# Side-chain changes in a minibinder against a bacterial N-acetyltransferase

The target was a bacterial N-acetyltransferase.

Target sequence: MRNSMNIEIRECNIEDARYIYELNRDEMEYDYPFEQTIDKLERILSSKNDKVFVAIIQDIVVGYVHANDYDVIYTPHMKNIMGIAVSSKYKGNGIGKALLTEVENWAKETGAYGIRLVSGEERSGAHEFYRHCGYIENKRQINFKKIVKN

Starting minibinder sequence: MSEEEKLKELKKLAEQVRNDLITLAYIAKRQLRENGGKLDEEKLMKRYRKIMSQAEKRAKEILES

The predicted pose of the binder on its target:
């Protein structure tokens, strides 16, 4: 029998910053300092083109998803998943699916054609998660980067 | 808990408290934006006291373990 916990999904606010920082550090191994994280979160939360949803169990933020508008001049409007992190302590409770469902609701409410994302090739667990949630592998892409910091 | 583990937990607590206080400043900034340039002193102090109360409780758990 599956353990059924009460999962609340809501829009993120700045009070969630420490939990998001800890999820990024502990679950995704991102090495991005807190002050830069909360500063960037503040900017993202004020953007009309972004949404951040948090998953809460017993007043603790246990996961988040960040999505934004993906508009290119040659396709219909899409939503894009920028990132998703779920506490390993709470895995197996449907948290990731609940977070994705909220992005899907936002896409429907705003008339988006669909949702797209790019997931690292090595993240096979994430690929299985997205398939389970009804996402279909579309194409492979090469990630190019050039650093121009002066 | 070993003495070295206690030290590790105290360092973790210090980082959490630091981050919570930085967040308090961002909450105040949001209030200025949303409340016509005015701070909600009572809510800020209530949050500050909660942060410090929880930190004290955790510190006692660590040092008395």
């Amino acid at each position: 029998m599956r353990n059924s916990m009460n999962i609340e999904i809501r829009e993120c606010n700045i009070e969630d910053a420490r939990y998001i920082y800890e999820l990024n550090r502990d679950e995704m191994e991102y090495d991005y300092p807190f002050e830069q994280t909360i500063d960037k979160l503040e900017r993202i939360l004020s953007s009309k083109n972004d949404k951040v949803f948090v998953a809460i169990i017993q007043d603790i933020v246990v996961g988040y998803v960040h999505a934004n508008d993906y508009d290119v001049i040659y396709t219909p409007h899409m939503k894009n998943i920028m990132g998703i992190a779920v506490s390993s302590k709470y895995k197996g409770n449907g948290i990731g699916k609940a977070l994705l469902t909220e992005v899907e609701n936002w896409a429907k409410e705003t008339g988006a054609y669909g949702i797209r994302l790019v997931s690292g090739e090595e993240r096979s667990g994430a690929h299985e998660f997205y398939r389970h949630c009804g996402y279909i592998e579309n194409k492979r892409q090469i990630n190019f980067k050039k650093i121009v910091k002066n | 808990m070993s003495e070295e583990e206690k030290l590790k937990e105290l360092k973790k607590l210090a980082e959490q408290v630091r981050n919570d206080l930085i967040t308090l400043a961002y909450i105040a900034k949001r209030q200025l934006r949303e409340n016509g340039g005015k701070l909600d002193e009572e809510k800020l102090m209530k949050r500050y006291r909660k942060i410090m109360s929880q930190a004290e409780k955790r510190a006692k758990e660590i040092l008395e373990s």

All structures and binding outcomes described here were computed predictions, and none was measured in an experiment.

## 1. Lys12→Arg and Arg47→Phe

The binder mutations Lys12→Arg, in the first helix, and Arg47→Phe, in the second, were together predicted to improve binding greatly. Lys12 had made no lasting contact, whereas Arg12 formed a salt bridge with target Asp26, despite lying near the positive charge of target Arg25. Phe47 rested against target Glu15, as Arg47 had. Elsewhere, binder Ile27 gained contact with target Ile14, and binder Arg30 switched its salt bridge from target Glu15 to Glu42.

Both the new charge pairing and the altered packing may have contributed, but their effects were not separated. This variant became the parent sequence.

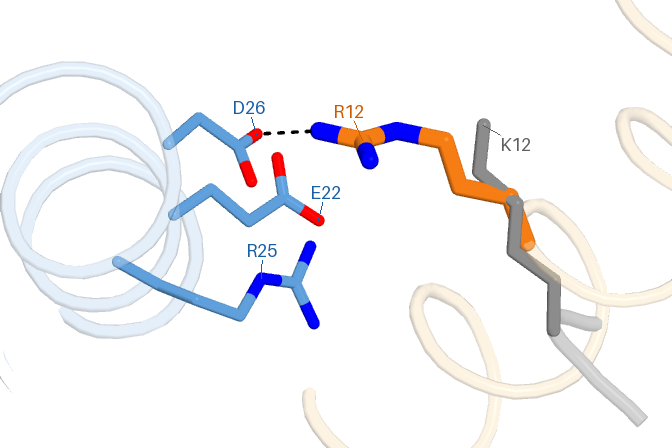
Lys12→Arg beside target Glu22, Arg25 and Asp26, with the old side chain in gray, the new one in orange and target residues in blue. Each close-up shows one of several predicted models, with close polar atoms joined by dashes; the discussion ignores those that don't recur across predictions.

## 2. Ile27→Trp

Ile27→Trp, in the first helix, gave a poorer predicted binder than the parent sequence. The tryptophan still touched target Ile14 and added a hydrogen bond to target Glu15. However, binder Gln16 lost its contacts with target Glu22, and binder Arg30 lost its salt bridge to target Glu42. The bulky indole may have shifted the helix at a cost greater than the local gain.

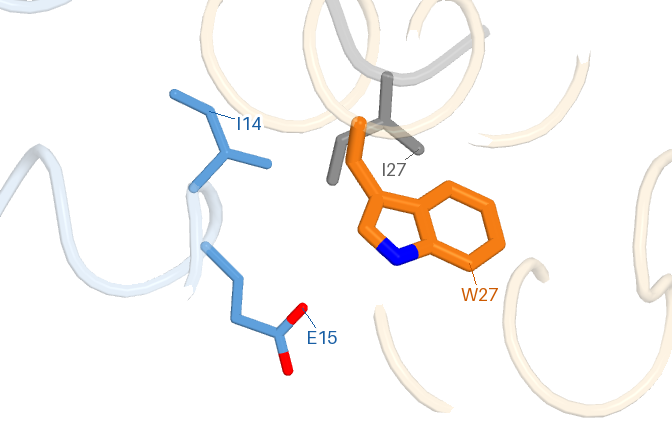
Ile27→Trp beside target Ile14 and Glu15.

## 3. Ile27→Ala and Phe47→Trp

Combining Ile27→Ala with Phe47→Trp was predicted to be very harmful. Alanine only grazed target Ile14 and Glu15, while Trp47 preserved the phenylalanine's contact with target Glu15. Loss of hydrophobic packing at binder position 27 was a plausible cause, although the larger ring at position 47 could also have mattered.

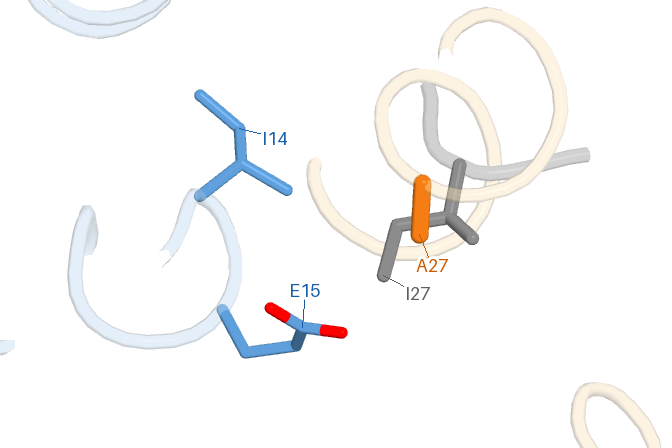
Ile27→Ala with target Ile14 and Glu15.

## 4. Asn19→Val

The first-helix mutation Asn19→Val was predicted to impair binding. Valine lay against target Arg18 and Phe34, as asparagine had, but the salt bridges from binder Arg12 to target Asp26 and from binder Glu15 to target Arg25 disappeared. A nonpolar side chain that branches close to the backbone may have seated the helix differently from the small amide.

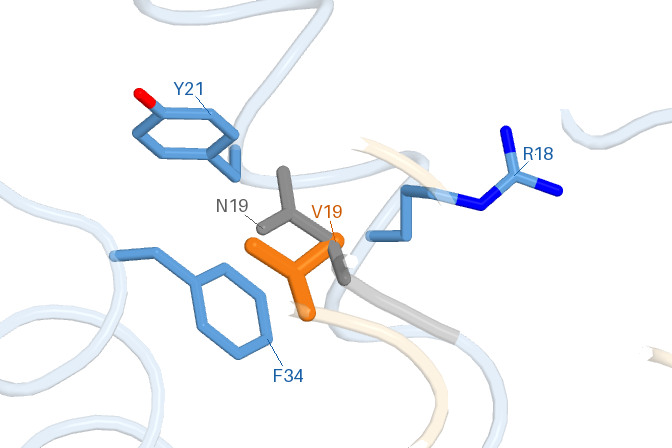
Asn19→Val among target Arg18, Tyr21 and Phe34.

## 5. Tyr26→Ile and Arg30→Asn

Tyr26→Ile and Arg30→Asn, a turn apart on the first helix, were jointly predicted to be harmless but brought no gain, so the parent sequence was retained. Tyr26 had touched target Ile14, Ile38, Asp39 and Glu42, with a hydrogen bond to Asp39; isoleucine kept only the Ile38 contact. Asn30 replaced the salt bridge to target Glu42 with a hydrogen bond. The lost polar interactions seemed to be worth little, perhaps because water competed for the same groups.

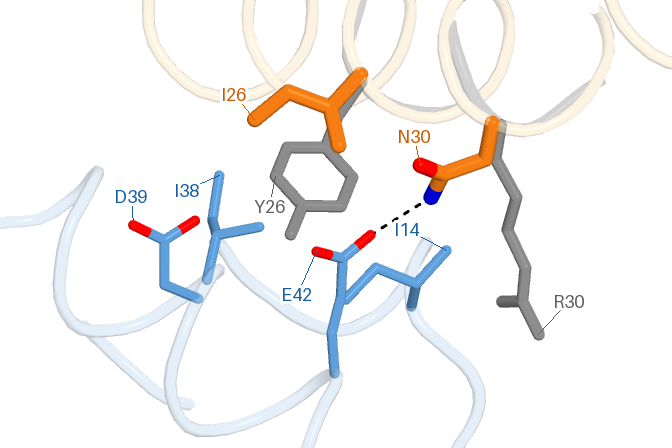
Tyr26→Ile and Arg30→Asn opposite target Ile14, Ile38, Asp39 and Glu42.

## 6. Asp20→Phe and Ile27→Tyr

A much poorer predicted binder resulted from Asp20→Phe with Ile27→Tyr, both in the first helix. In the parent sequence, Asp20 formed a salt bridge with target Arg18, and Ile27 lay against target Ile14. The variant could not be placed reliably on the target, so its contacts were unknown. Removing the charge and introducing two aromatic rings may have spoiled both charge and shape complementarity.

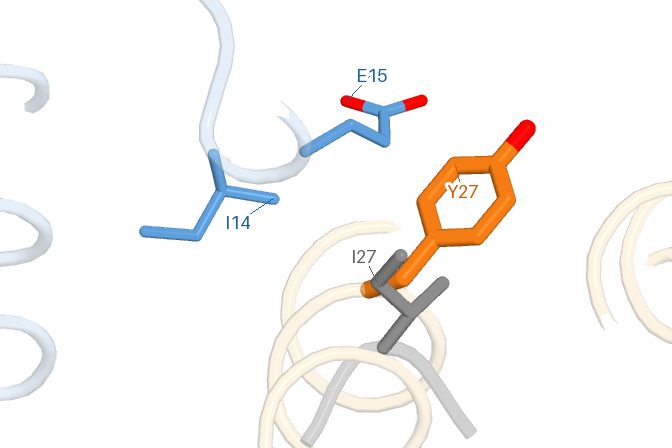
Ile27→Tyr near target Ile14 and Glu15.

## 7. Thr23→Glu

On its own, Thr23→Glu was predicted to impair binding severely. Thr23, on the contact face of the first helix, had touched target Ile38 in the starting design. No dependable bound arrangement emerged for the variant. A longer, charged side chain was probably hard to accommodate near this hydrophobic part of the target, since burying a carboxylate means stripping away its water.

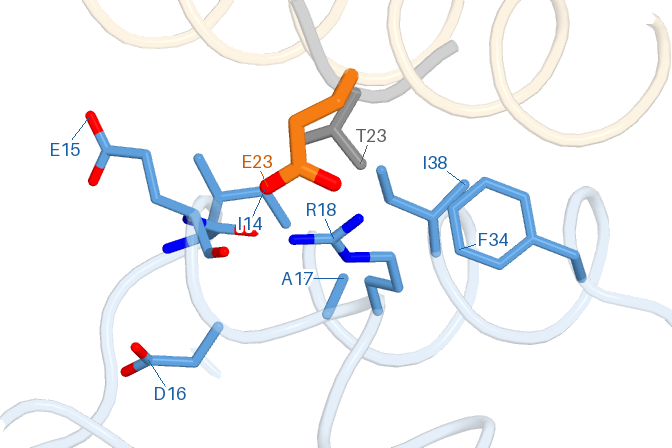
Thr23→Glu with target Ile14, Glu15, Asp16, Ala17, Arg18, Phe34 and Ile38.

## 8. Asp20→Phe and Ile27→Trp

Pairing Asp20→Phe with Ile27→Trp was predicted to be very harmful. The modelled complex was too uncertain to show what replaced the contacts with target Arg18 and Ile14. Because Ile27→Trp alone had done less damage in variant 2, the comparison suggested a further penalty from exchanging the binder's aspartate for a ring that could form no salt bridge.

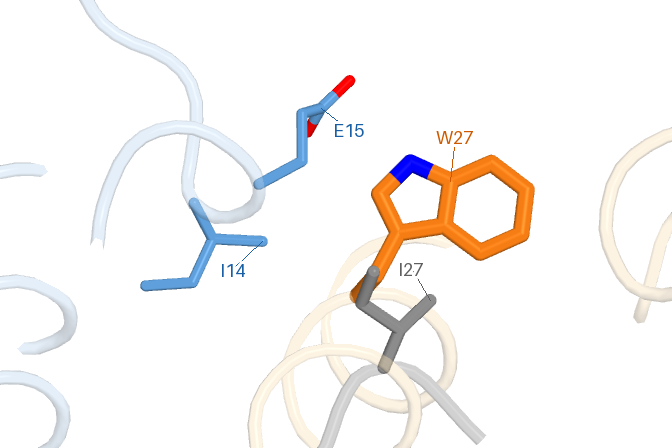
Ile27→Trp shown with target Ile14 and Glu15.

## 9. Asp20→Tyr and Gln54→Tyr

Asp20→Tyr, together with Gln54→Tyr in the second helix, made a poorer predicted binder. Tyr20 stayed against target Arg18 but offered a hydrogen bond in place of the salt bridge. Binder position 54 only skimmed the target before and after, and binder Ile27 lost contact with target Ile14. A neutral hydroxyl may have been an incomplete substitute for the carboxylate, though neither mutation was examined alone.

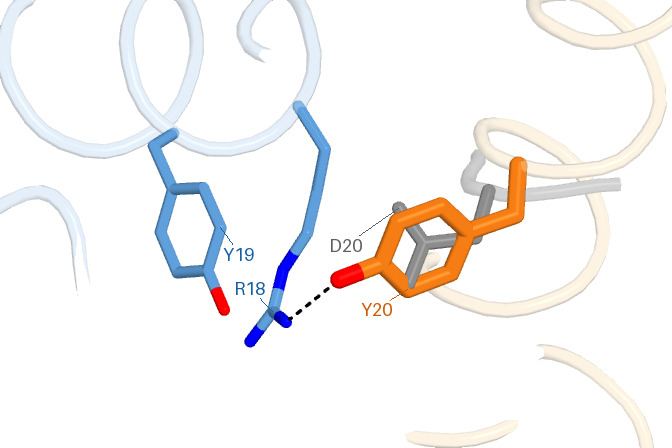
Asp20→Tyr beside target Arg18 and Tyr19.

## 10. Glu15→Lys and Asp20→Glu

The first-helix mutations Glu15→Lys and Asp20→Glu were predicted to impair binding greatly. Lys15 gave up the salt bridge to target Arg25 and found no stable partner. Glu20 still paired with target Arg18, yet binder Arg12 parted from target Asp26, and binder Gln16 from target Glu22. The charge reversal could have been responsible, or the extra methylene of Glu20 could have displaced this stretch of helix.

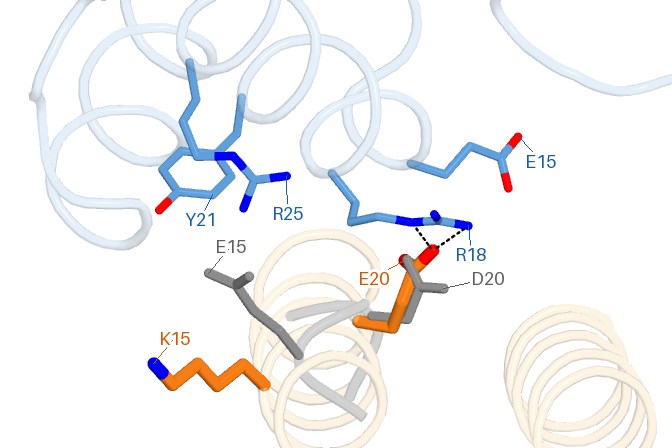
Asp20→Glu and Glu15→Lys with target Glu15, Arg18, Tyr21 and Arg25.

## 11. Tyr26→Asn

Predicted binding was essentially unchanged by Tyr26→Asn, and the mutation was not carried forward. Asparagine kept only the tyrosine's contact with target Ile38, while binder Gln54 gained a hydrogen bond to the backbone of target Asp59. Taken with variant 5, this suggested that the aromatic ring was dispensable despite its broad footprint, since smaller polar and nonpolar residues both served.

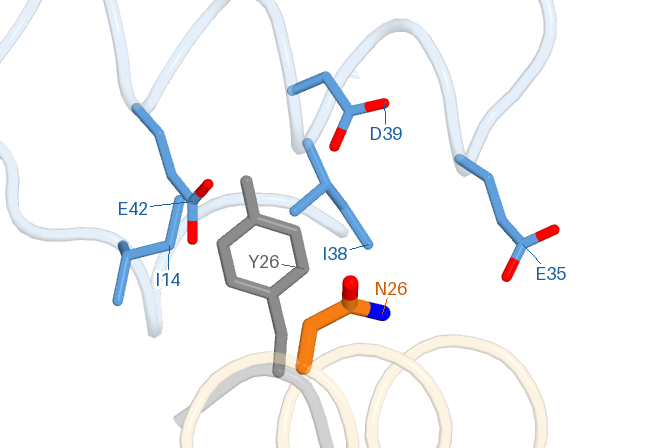
Tyr26→Asn opposite target Ile14, Glu35, Ile38, Asp39 and Glu42.

## 12. Asn19→Ile and Thr23→Ala

Asn19→Ile with Thr23→Ala was predicted to be harmful. Ile19 retained contact with target Arg18 and Phe34 and also reached Tyr21, while Ala23 touched target Phe34 instead of Ile38. The salt bridge between binder Arg12 and target Asp26 was lost, as it had been with Val19. That parallel hinted at a poor fit for β-branched residues at position 19, without excluding a cost from the alanine.

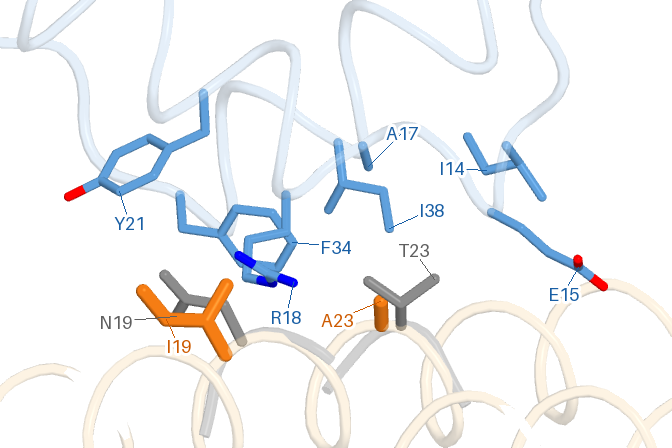
Asn19→Ile and Thr23→Ala among target residues including Arg18, Tyr21, Phe34 and Ile38.

## 13. Glu15→Arg and Glu34→Asp

Glu15→Arg and Glu34→Asp, both in the first helix, produced a better predicted binder, which became the parent sequence. Arg15 lost the salt bridge to target Arg25 and made no persistent contact, and neither acid at binder position 34 engaged the target steadily. Binder Gln54 gained a hydrogen bond to the backbone of target Asp59, but that bond had appeared in variant 11 without benefit. The contacts did not readily explain the improvement.

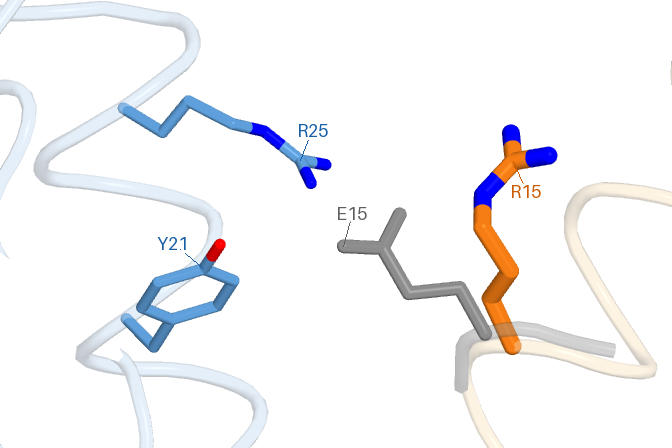
Glu15→Arg near target Tyr21 and Arg25.

## 14. Arg15→Glu

The reversion Arg15→Glu was predicted to be neutral, and the parent sequence kept Arg15. Glutamate restored the salt bridge with target Arg25, which therefore appeared to add little on balance. Since Asp34 remained in the binder, the result pointed tentatively to Glu34→Asp as the source of the preceding gain, by a route the contacts did not reveal.

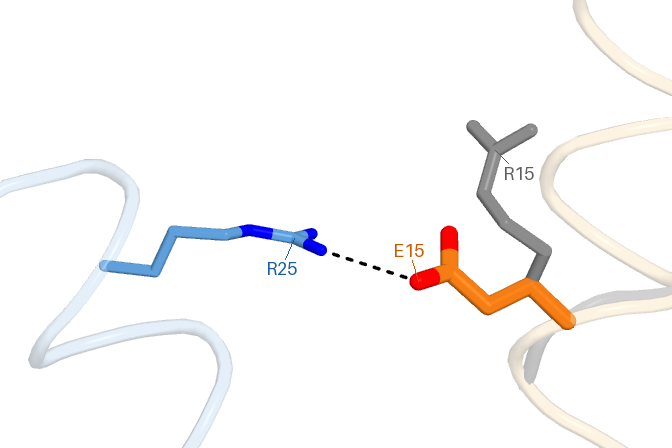
Arg15→Glu beside target Arg25.

## 15. Gln16→Asn and Asp20→Glu

Gln16→Asn and Asp20→Glu, on neighboring turns of the first helix, were predicted to be very harmful. Gln16 had lain against target Arg18 and Glu22 and hydrogen-bonded to the latter; the shorter asparagine scarcely reached either. Glu20 kept the salt bridge to target Arg18, but binder Tyr26 and Ile27 lost contact with target Ile14. Both variants containing Glu20 thus fared badly, suggesting that side-chain length mattered as well as charge, although each carried a second mutation.

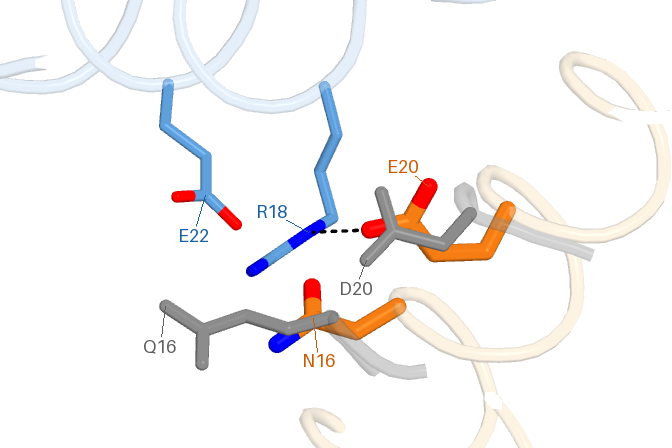
Gln16→Asn and Asp20→Glu with target Arg18 and Glu22.

## 16. Asn19→Gln and Phe47→Trp

The variant carrying Asn19→Gln and Phe47→Trp was a much poorer predicted binder. Gln19 added target Tyr21 to the existing contacts with Arg18 and Phe34, and Trp47 remained against target Glu15. Binder Tyr26 lost contact with target Ile14, and binder Gln54 lost its hydrogen bond to target Asp59. Either enlargement might have disturbed the fit, as both positions had been altered in earlier unfavorable variants.

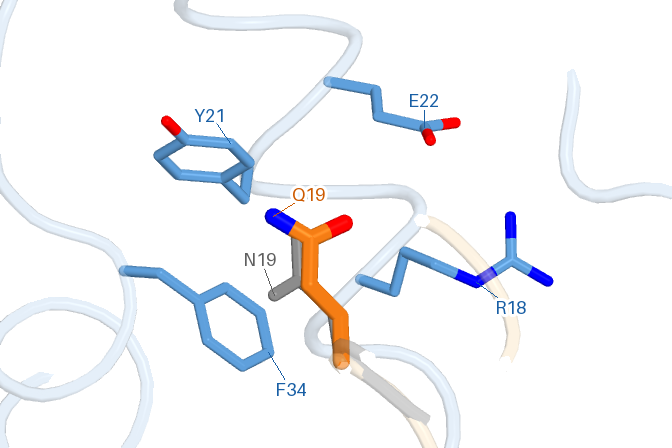
Asn19→Gln among target Arg18, Tyr21, Glu22 and Phe34.

## 17. Gln16→Ala

Gln16→Ala was predicted to be helpful and was adopted into the parent sequence. Alanine stayed against target Arg18 while giving up the packing and hydrogen bond with target Glu22. The only new feature elsewhere was binder Arg58 lying near the like-charged target Lys89, an unlikely source of benefit. Alanine's strong helix preference, and its lack of a flexible side chain to immobilize, may have outweighed the lost bond.

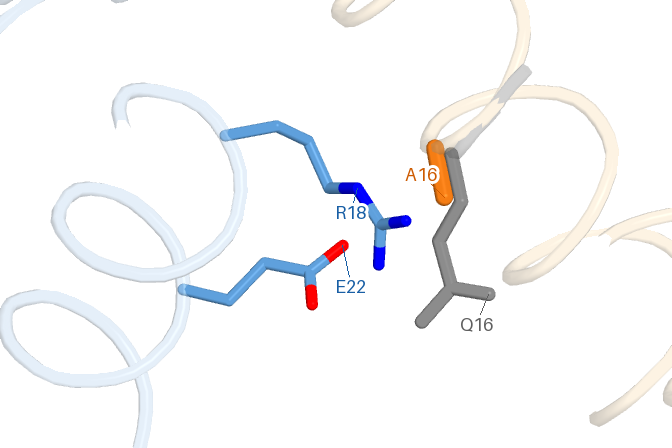
Gln16→Ala beside target Arg18 and Glu22.

## What the predictions favored

Variant 17 was the best design overall, a much better predicted binder than the start, with a confidently modelled interface. It carried Lys12→Arg, Glu15→Arg, Gln16→Ala, Glu34→Asp and Arg47→Phe.

Final minibinder sequence: MSEEEKLKELKRLARAVRNDLITLAYIAKRQLRDNGGKLDEEKLMKFYRKIMSQAEKRAKEILES

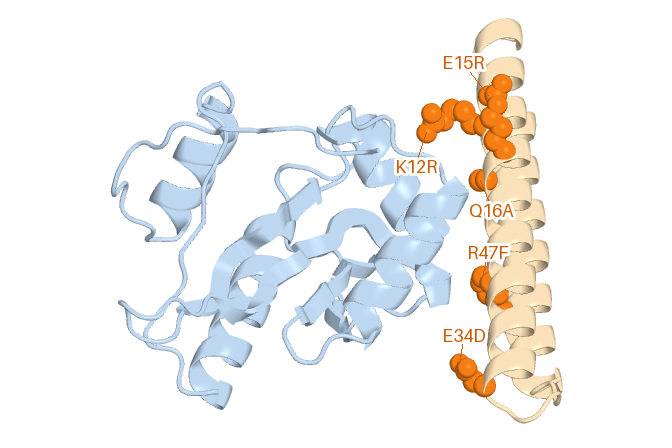
The final complex, with the target in pale blue, the binder in pale orange and the side chains that differ from the start as orange spheres.

The predictions favored compact side chains in the middle of the binder's first helix. Ala16, Asn19 and Asp20 gathered around target Arg18, with the short acid supplying the salt bridge, and Thr23 was best left in place. On the target's hydrophobic surface, binder Asn19 and the unvaried Ile22 met Phe34, while the medium-sized aliphatic Ile27 met Ile14. Binder Arg12, paired with target Asp26, and binder Phe47, against target Glu15, were favored as a combination.

Other binder positions were more permissive. Position 15 accepted glutamate or arginine, position 26 accepted isoleucine or asparagine, and position 30 tolerated asparagine alongside Ile26. Aspartate appeared preferable at position 34, although it made no steady contact.

The predictions argued most directly against valine at binder position 19, glutamate at 23 and tryptophan at 27. Combined mutations also cautioned against isoleucine or glutamine at 19, glutamate or an aromatic ring at 20, alanine or tyrosine at 27, and tryptophan at 47. Overall, they favored a close fit around target Arg18 and Ile14 over extra contacts made by larger side chains.